# Mutating a nanobody against an Alcanivoracaceae signaling protein

The target is the hybrid signal transduction histidine kinase and diguanylate cyclase/phosphodiesterase from Alcanivoracaceae.

Target sequence: MSRQEAVDLAVIQELKEVMGADFPRLVVSFVKDGEQRLRAIQGGLVAADVEVVRQQAHSFKGSSGNLGAVRVSALCLEMESAARDGDLAVAASLFDPLREAFESARMRLESL

Starting nanobody, numbered sequentially along the chain: EVQLVESGGGLVQAGGSLRLSCVASGITSSINPMAWYRQPPGNERDWVATIIRFGTFYADSVKGRFTVSRDNAKNTLYLQMNSLEPEDTATYYCWDKDRKIWGQGTLVTVSS

Co-folded model of the target and the binder:
Amino acid sequence: MSRQEAVDLAVIQELKEVMGADFPRLVVSFVKDGEQRLRAIQGGLVAADVEVVRQQAHSFKGSSGNLGAVRVSALCLEMESAARDGDLAVAASLFDPLREAFESARMRLESL
Amino acid sequence: EVQLVESGGGLVQAGGSLRLSCVASGITSSINPMAWYRQPPGNERDWVATIIRFGTFYADSVKGRFTVSRDNAKNTLYLQMNSLEPEDTATYYCWDKDRKIWGQGTLVTVSS
Repeated sequence: MSRQEAVDLAVIQELKEVMGADFPRLVVSFVKDGEQRLRAIQGGLVAADVEVVRQQAHSFKGSSGNLGAVRVSALCLEMESAARDGDLAVAASLFDPLREAFESARMRLESL
Repeated sequence: EVQLVESGGGLVQAGGSLRLSCVASGITSSINPMAWYRQPPGNERDWVATIIRFGTFYADSVKGRFTVSRDNAKNTLYLQMNSLEPEDTATYYCWDKDRKIWGQGTLVTVSS
């Protein structure tokens, strides 16, 4: 059911057509970036560092949105908003859903 | 008949900035995918940046330093290049995905 929500297939198909042989480079870069940002977000949550969480969520929202990882982007928006308001409890509650959304998007992107 | 004409290349010192333009002449659609590629001396053409309707994408080597944009009213694609390094020396080409045409290129030389 959530497979369609993990990525926007219309966005992905257009990217594949435009990028051609370079499309795998976008996927590799996104996966590397996403893994690094998830680690940084987790570190920020553990350290109670709202600014790290806000900054990383903001950046991850942009990169994931551009690649059609719409569920990741939506969760990043929620996390950014919670961190901006100083609500670390809400931000922390979004981490596991965010990691799961990223893994779903990664698997979908790597299978294309 | 559409032609792409790049301009804005030149000689710049490391750390400097340049703005490249790619003007599409003739009848053109304002919302087609376009890209910048570069060919360093003695090397193959390599992808730099792509702009599509819903986003922009960058090679890892230029992320944070280069920005692709366009002015659809002027049928012009731009590449803002900041923090230039000697390794950015290349002939820069724009590419129109839908029409499958390349420009003739504009040379950028970055001296140390």

All structures and mutation effects here come from computation, with nothing measured experimentally.

## CDR2 and the neighboring loops

Step 1 is F57I in CDR2, where the phenylalanine rests against target L15, L26, N66 and L67. The mutant ranks worse than the starting design, which remains the incumbent. No reliable binding pose emerges, but a shorter, branched side chain probably cannot cover this leucine-rich patch as a flat ring does.

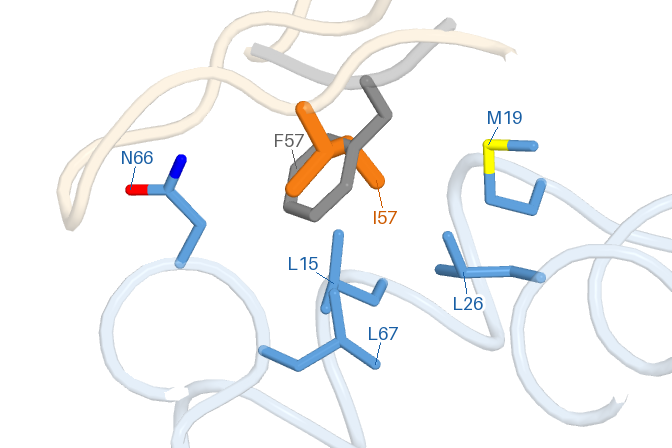
F57I near target L15, M19, L26, N66 and L67, with the old side chain gray, the new one orange and target residues blue. Dashes in these pictures mark polar contacts in a single prediction; the text goes by what most predictions agree on, which may be fewer bonds.

Step 2, R53P, replaces a CDR2 arginine that forms a salt bridge with target E14. Predicted affinity falls, and the nanobody cannot be placed with confidence. Proline removes the charge and restricts the loop's backbone, and either could be responsible.

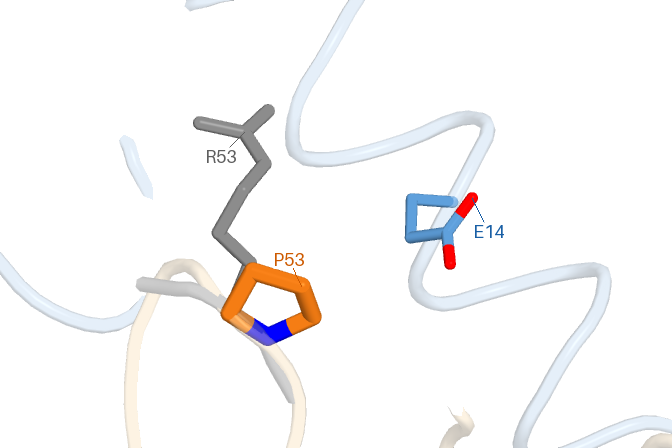
R53P beside target E14.

Step 3 combines F57I with W95F and K97R in CDR3. F57 covers the target's leucine patch, W95 has no consistent partner, and K97 lies against target V18. This is a far poorer predicted binder, with no dependable pose. The drop exceeds that for F57I alone, suggesting an added cost from one or both CDR3 mutations.

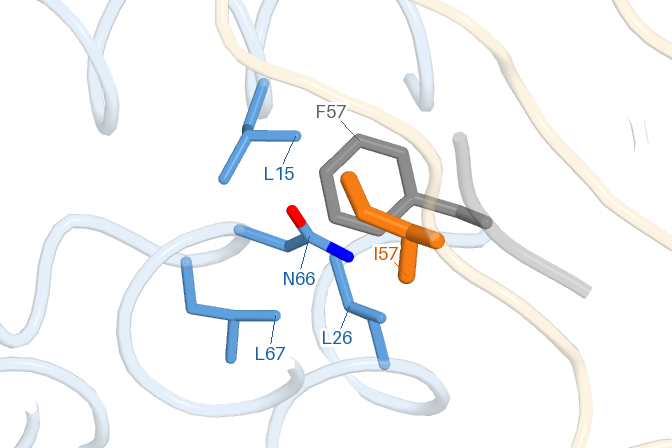
F57I among target L15, L26, N66 and L67.

Step 4 makes S29F, F57Y and K97G. The nanobody's S29, in CDR1, has no regular target contact, while F57 and K97 sit as before on the leucine patch and target V18. The combination ranks far better and becomes the incumbent.

Y57 keeps target L15, L26 and N66 as neighbors and adds a hydrogen bond to the N66 backbone. F29 stays off the interface, and G97 only grazes target E17 and V18. Nearby, the nanobody's T56 backbone bonds to target N66, F54 reaches target A10, and I52 trades target V18 for E14. Adding a hydroxyl while keeping the ring is a plausible benefit, but the three mutations cannot be credited separately.

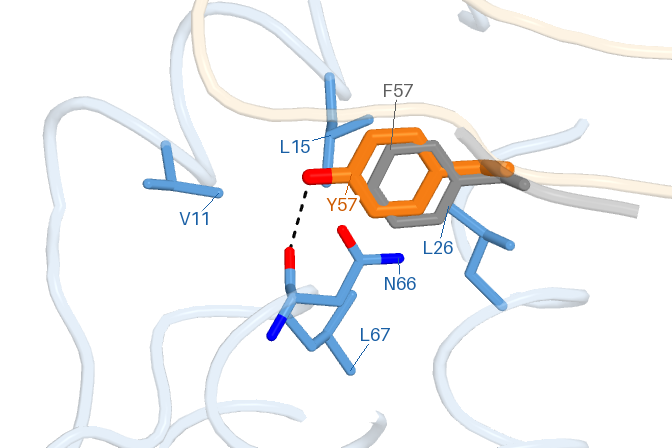
F57Y with target V11, L15, L26, N66 and L67.

Step 5 introduces I52V, W95F and G97T. In the incumbent, I52 touches target E14 and L15, W95 hydrogen-bonds to the backbone of target V18, and G97 makes only glancing contact. The ranking is essentially unchanged, so the incumbent stays. V52 and T97 both settle against target V18, and F54 picks up target L15. Meanwhile, the bond from position 95 disappears, as do the contacts of nanobody T50, F54 and K100 with target M19, A10 and E17, respectively. Gains and losses may simply cancel.

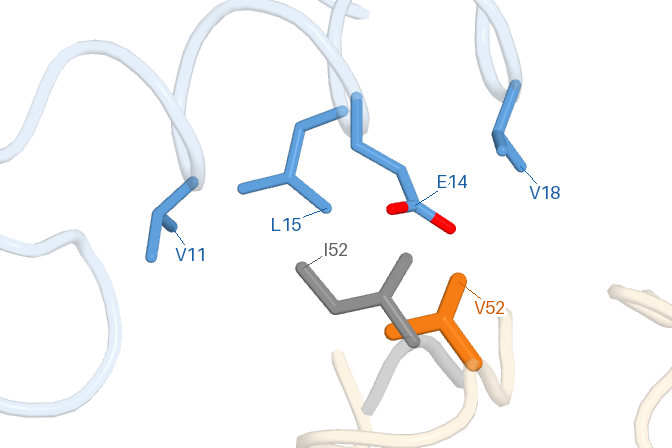
I52V near target V11, E14, L15 and V18.

## CDR1 and the surface around target V18

Step 6 joins I52V to two CDR1 mutations, I31F and M34E. I31 has no lasting contact, M34 brushes target V18, and I52 lies on target E14 and L15. Together they are predicted to destabilize the complex severely, and no trustworthy pose results. Since I52V is tolerated in the previous combination, suspicion falls on CDR1. Position 34 usually points into a nanobody's core, where a charge would be costly.

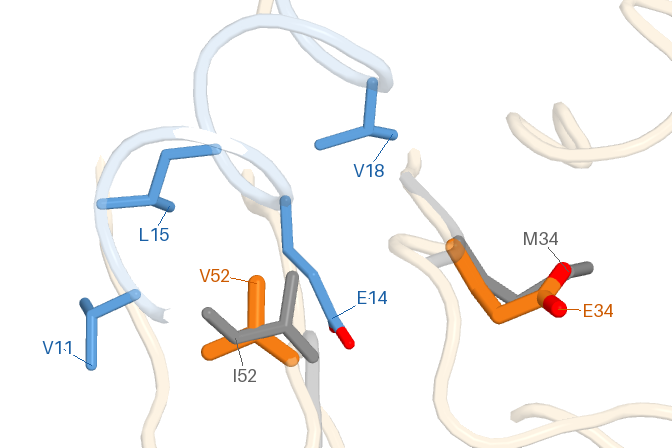
I52V and M34E overlaid on the earlier design's pose, with target V11, E14, L15 and V18.

Step 7 is P33L, at a CDR1 proline that touches target V18. Predicted affinity rises, and L33 is carried forward. The leucine reaches both V18 and M19 on the target, and the nanobody shifts. Its W47 gains target R25, T50 moves from target M19 to L26, and I52 leaves target E14 and L15 for a backbone hydrogen bond to N66. Better coverage of the nonpolar patch probably helps, though the repositioning may matter as much.

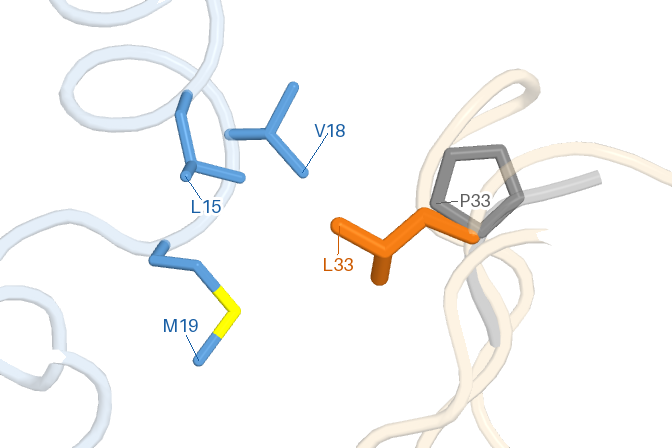
P33L with target L15, V18 and M19, the old binder superimposed on the new pose.

Step 8, N32Y, changes the adjacent CDR1 residue, which has no stable contact with the target. It ranks far worse. The tyrosine scarcely reaches target L15, and although nanobody Y37 gains packing against target D22, L33 loses target M19. The bulky ring may disturb the loop that presents L33, but these modest changes do not fully explain so large a drop.

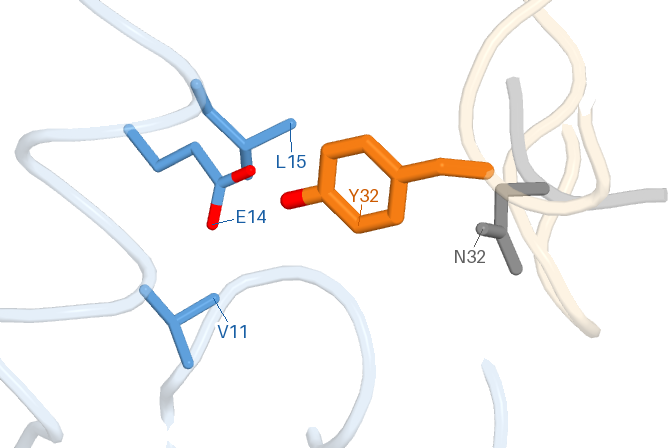
N32Y near target V11, E14 and L15.

## CDR2 and the helices bearing target L26 and N66

Step 9 makes Y57E. In the shifted pose, Y57 nestles among target L26, F30, S63 and L67, with hydrogen bonds to the target's S63 backbone and to N66. The mutation is predicted to diminish binding sharply and leaves the pose unresolved. Glutamate is probably a poor fit because it removes the ring and brings a charge into largely nonpolar surroundings.

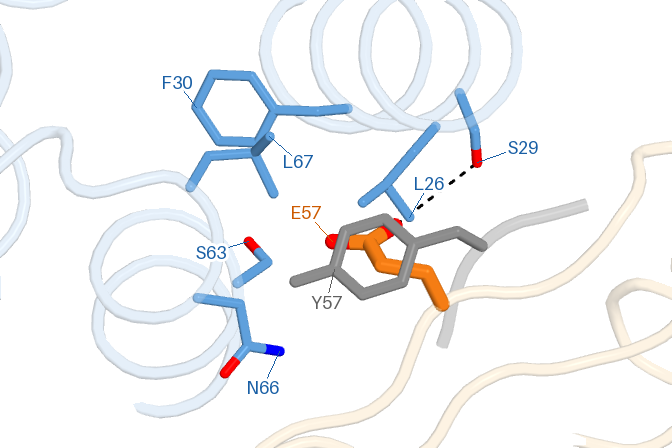
Y57E among target L26, S29, F30, S63, N66 and L67.

Step 10 is A59S, at a CDR2 alanine that just skims target R25. Predicted affinity holds steady, and the incumbent is retained. Serine makes the same faint contact, so its hydroxyl apparently finds nothing useful to do at this edge.

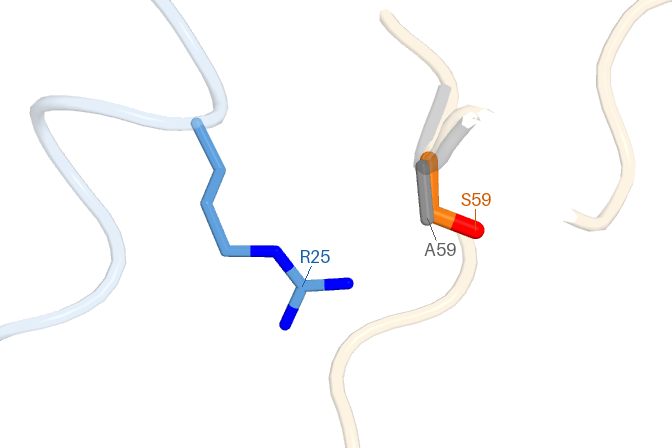
A59S beside target R25.

In step 11, I52S replaces an isoleucine that leans on target N66 and hydrogen-bonds to it through its own backbone. The result is a much poorer predicted binder without a well-defined pose. Serine could in principle keep a backbone bond, so the likelier loss is the nonpolar bulk that meets N66 and perhaps supports CDR2.

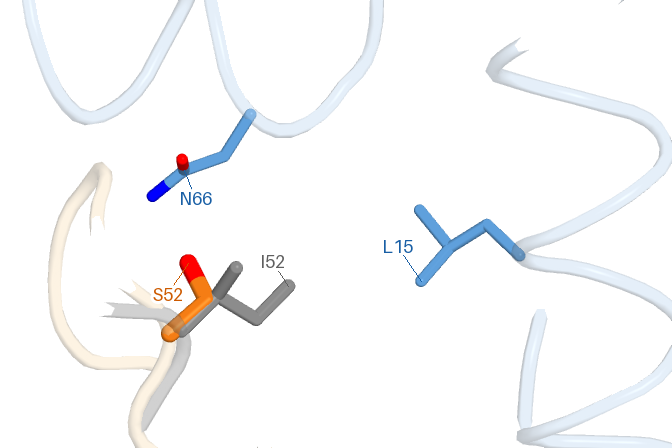
I52S overlaid on the earlier design's pose, with target L15 and N66.

Step 12 tries Y57H, at the tyrosine lodged among target L26, F30, S63 and L67. Predicted affinity falls steeply, and the binding geometry is uncertain. Histidine is aromatic and can form hydrogen bonds, but its smaller, more polar ring probably neither fills the site nor reaches the same partners.

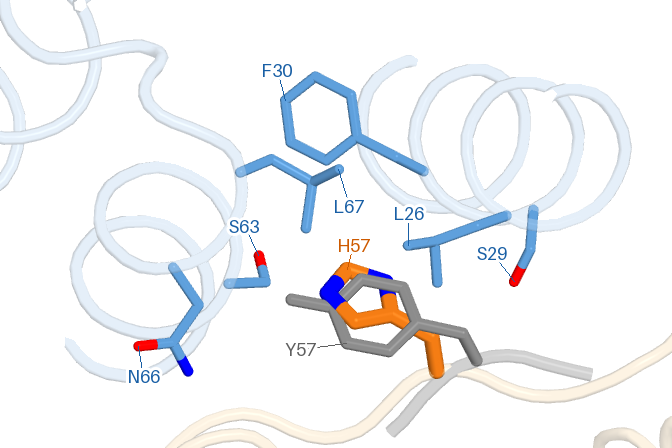
Y57H with target L26, S29, F30, S63, N66 and L67.

Step 13, G55S, adds a side chain to a CDR2 glycine that lightly touches target N66. It is predicted to stabilize the complex, and this design takes over as the incumbent. S55 sits against target S63 and hydrogen-bonds to its backbone, while the nanobody's framework K63 gains a salt bridge with target D33. Serine seems small enough to add a polar contact here without crowding the loop.

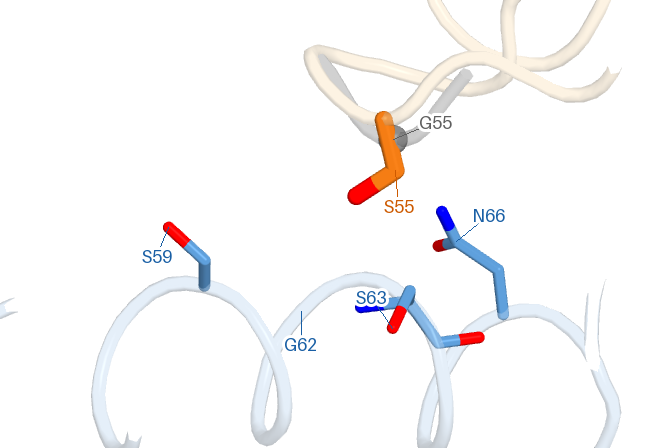
G55S near target S59, G62, S63 and N66.

## The face shared by CDR1 and CDR2

Step 14 brings L33T, T50D and I52P together. L33 covers target V18 and M19, T50 meets target L26, and I52 engages target N66. The variant ranks far worse and yields no credible pose. Each mutation is a possible cause: threonine offers less nonpolar surface, aspartate puts a charge beside a leucine, and proline constrains the backbone and removes its amide hydrogen.

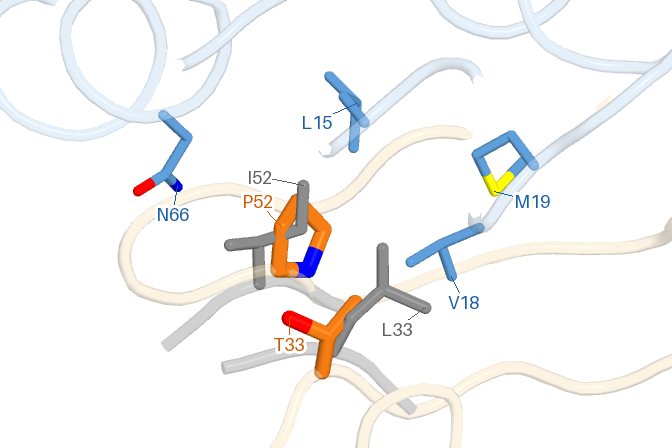
L33T and I52P overlaid on the earlier design's pose, with target L15, V18, M19 and N66.

Step 15 makes I52W, R53Y and Y57F. All three original residues hydrogen-bond to target N66, and Y57 also bonds to the target's S63 backbone from its seat on the leucine patch. Predicted affinity falls a long way.

W52 spreads over target V11, L15, N66 and L67, Y53 hardly meets target E14 and N66, and F57 contacts target L26, S29, F30 and L67 without tyrosine's hydrogen bonds. S55 gains a bond to target N66 but loses its packing on target S63, and the salt bridge from K63 to target D33 disappears. Extra hydrophobic contact apparently cannot make up for the disrupted polar network, though no single mutation can be blamed.

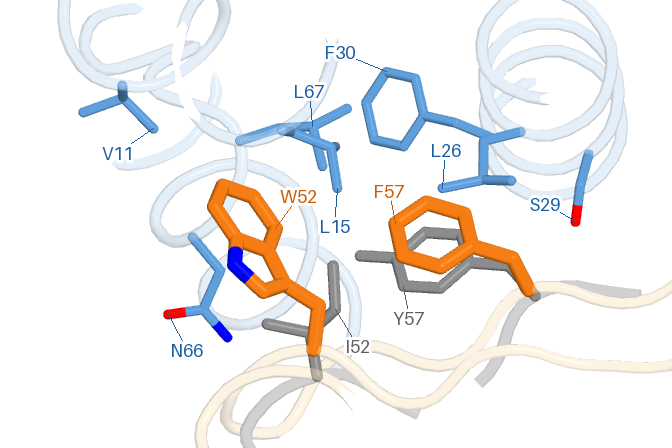
Y57F and I52W with target V11, L15, L26, S29, F30, N66 and L67.

Step 16 is L33R, replacing the leucine on target V18 and M19. It ranks worse. Arginine keeps V18 and forms salt bridges with target E14 and E17, and the pose moves so that I52 meets target L15 and V18 and R53 pairs with E14. However, position 33 no longer covers M19, and nanobody Y37, W47 and T50 lose contacts with target D22, R25 and L26, respectively. The new charge pairs seem to draw the nanobody away from a better overall fit.

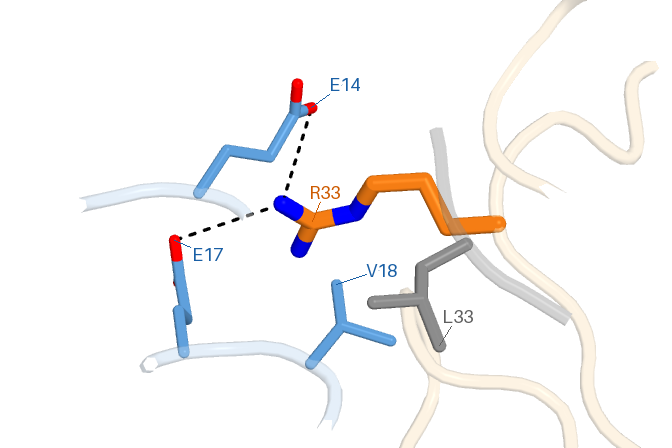
L33R with target E14, E17 and V18, the old binder superimposed on the new pose.

## The end of CDR2, along target R25 to F30

Step 17, Y57A, swaps the tyrosine that packs among target L26, F30, S63 and L67 for alanine. This is predicted to diminish binding greatly, with no convincing placement on the target. A methyl group supplies neither the ring's surface nor its hydroxyl, which probably leaves the site unfilled.

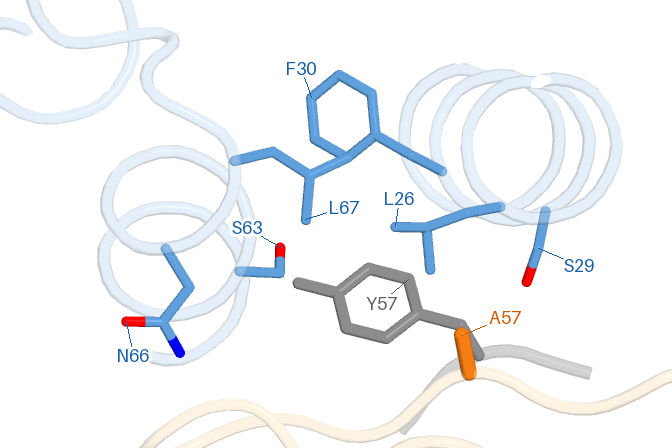
Y57A among target L26, S29, F30, S63, N66 and L67.

Step 18 makes A59W, where alanine has only marginal contact with target R25. The design ranks about level with the incumbent and is not adopted. Tryptophan lies across target R25 and V28, but nanobody T50 loses target L26. There appears to be room for bulk here, with the new packing perhaps offset by that loss.

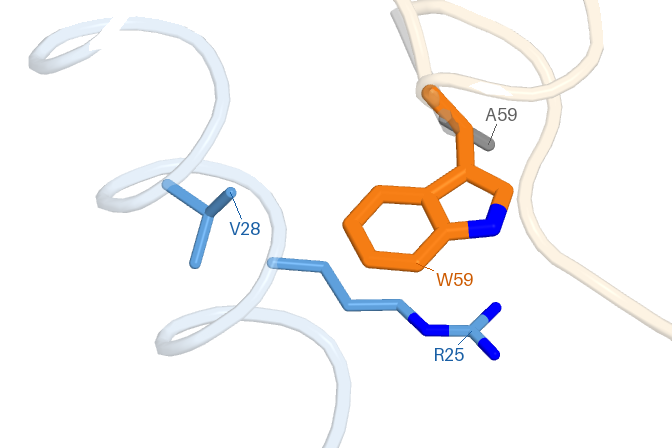
A59W beside target R25 and V28.

Step 19 is Y58R, at a CDR2 residue whose backbone hydrogen-bonds to target S29. Predicted binding is practically unaffected, and the incumbent stands. Arginine preserves the bond, which likely explains the tolerance, since a main-chain contact can survive a very different side chain.

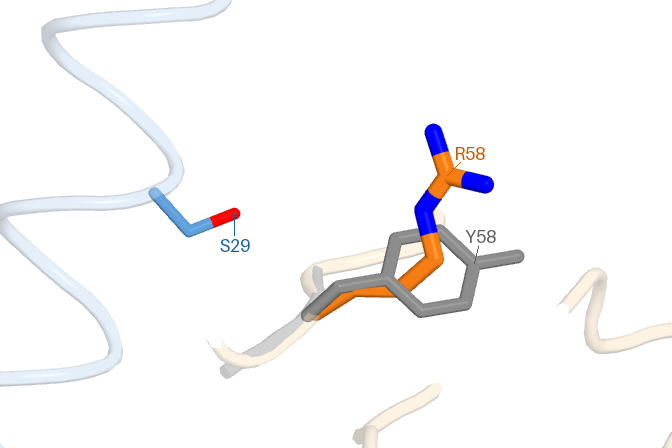
Y58R beside target S29.

## The whole interface

The best design is the incumbent from step 13, carrying S29F, P33L, G55S, F57Y and K97G. It is a far better predicted binder than the starting nanobody, and its interface is modeled with confidence.

Final sequence: EVQLVESGGGLVQAGGSLRLSCVASGITFSINLMAWYRQPPGNERDWVATIIRFSTYYADSVKGRFTVSRDNAKNTLYLQMNSLEPEDTATYYCWDGDRKIWGQGTLVTVSS

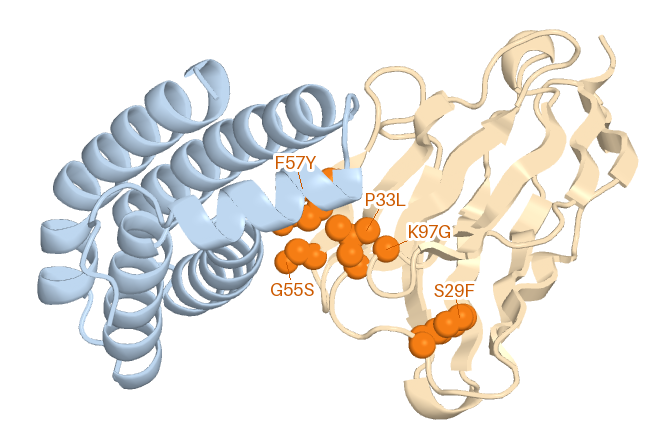
The final complex, with the target pale blue, the nanobody pale orange and side chains that differ from the start as orange spheres.

The predictions favor a binder that covers the nonpolar patches on the target's helices while hydrogen-bonding around target S63 and N66. Tyrosine at nanobody position 57 does both, with its ring against target L26, F30 and L67. Leucine is favored at 33 to span target V18 and M19, and serine at 55 to reach the S63 backbone. Isoleucine at 52 and arginine at 53 complete the contacts with target N66, while T50 meets target L26.

The framework also takes part in the modeled interface. W47 lies over target M19, D22, R25 and L26, Y37 bonds to target D22, and D46, D60 and K63 pair with target R25, K32 and D33, respectively. None of these is mutated, so their individual importance is untested. Nanobody positions 58 and 59 accept the substitutions tried without benefit, and the separate contributions of F29 and G97 are unknown.

The predictions disfavor smaller or charged residues at nanobody position 57, serine at 52, proline at 53 and tyrosine at 32. They also disfavor arginine at 33 and the aromatic combination at 52, 53 and 57, both of which add contacts at the expense of existing ones. What they favor is moderate nonpolar bulk at 33 and 52, with the tyrosine at 57 and its surrounding hydrogen bonds kept intact.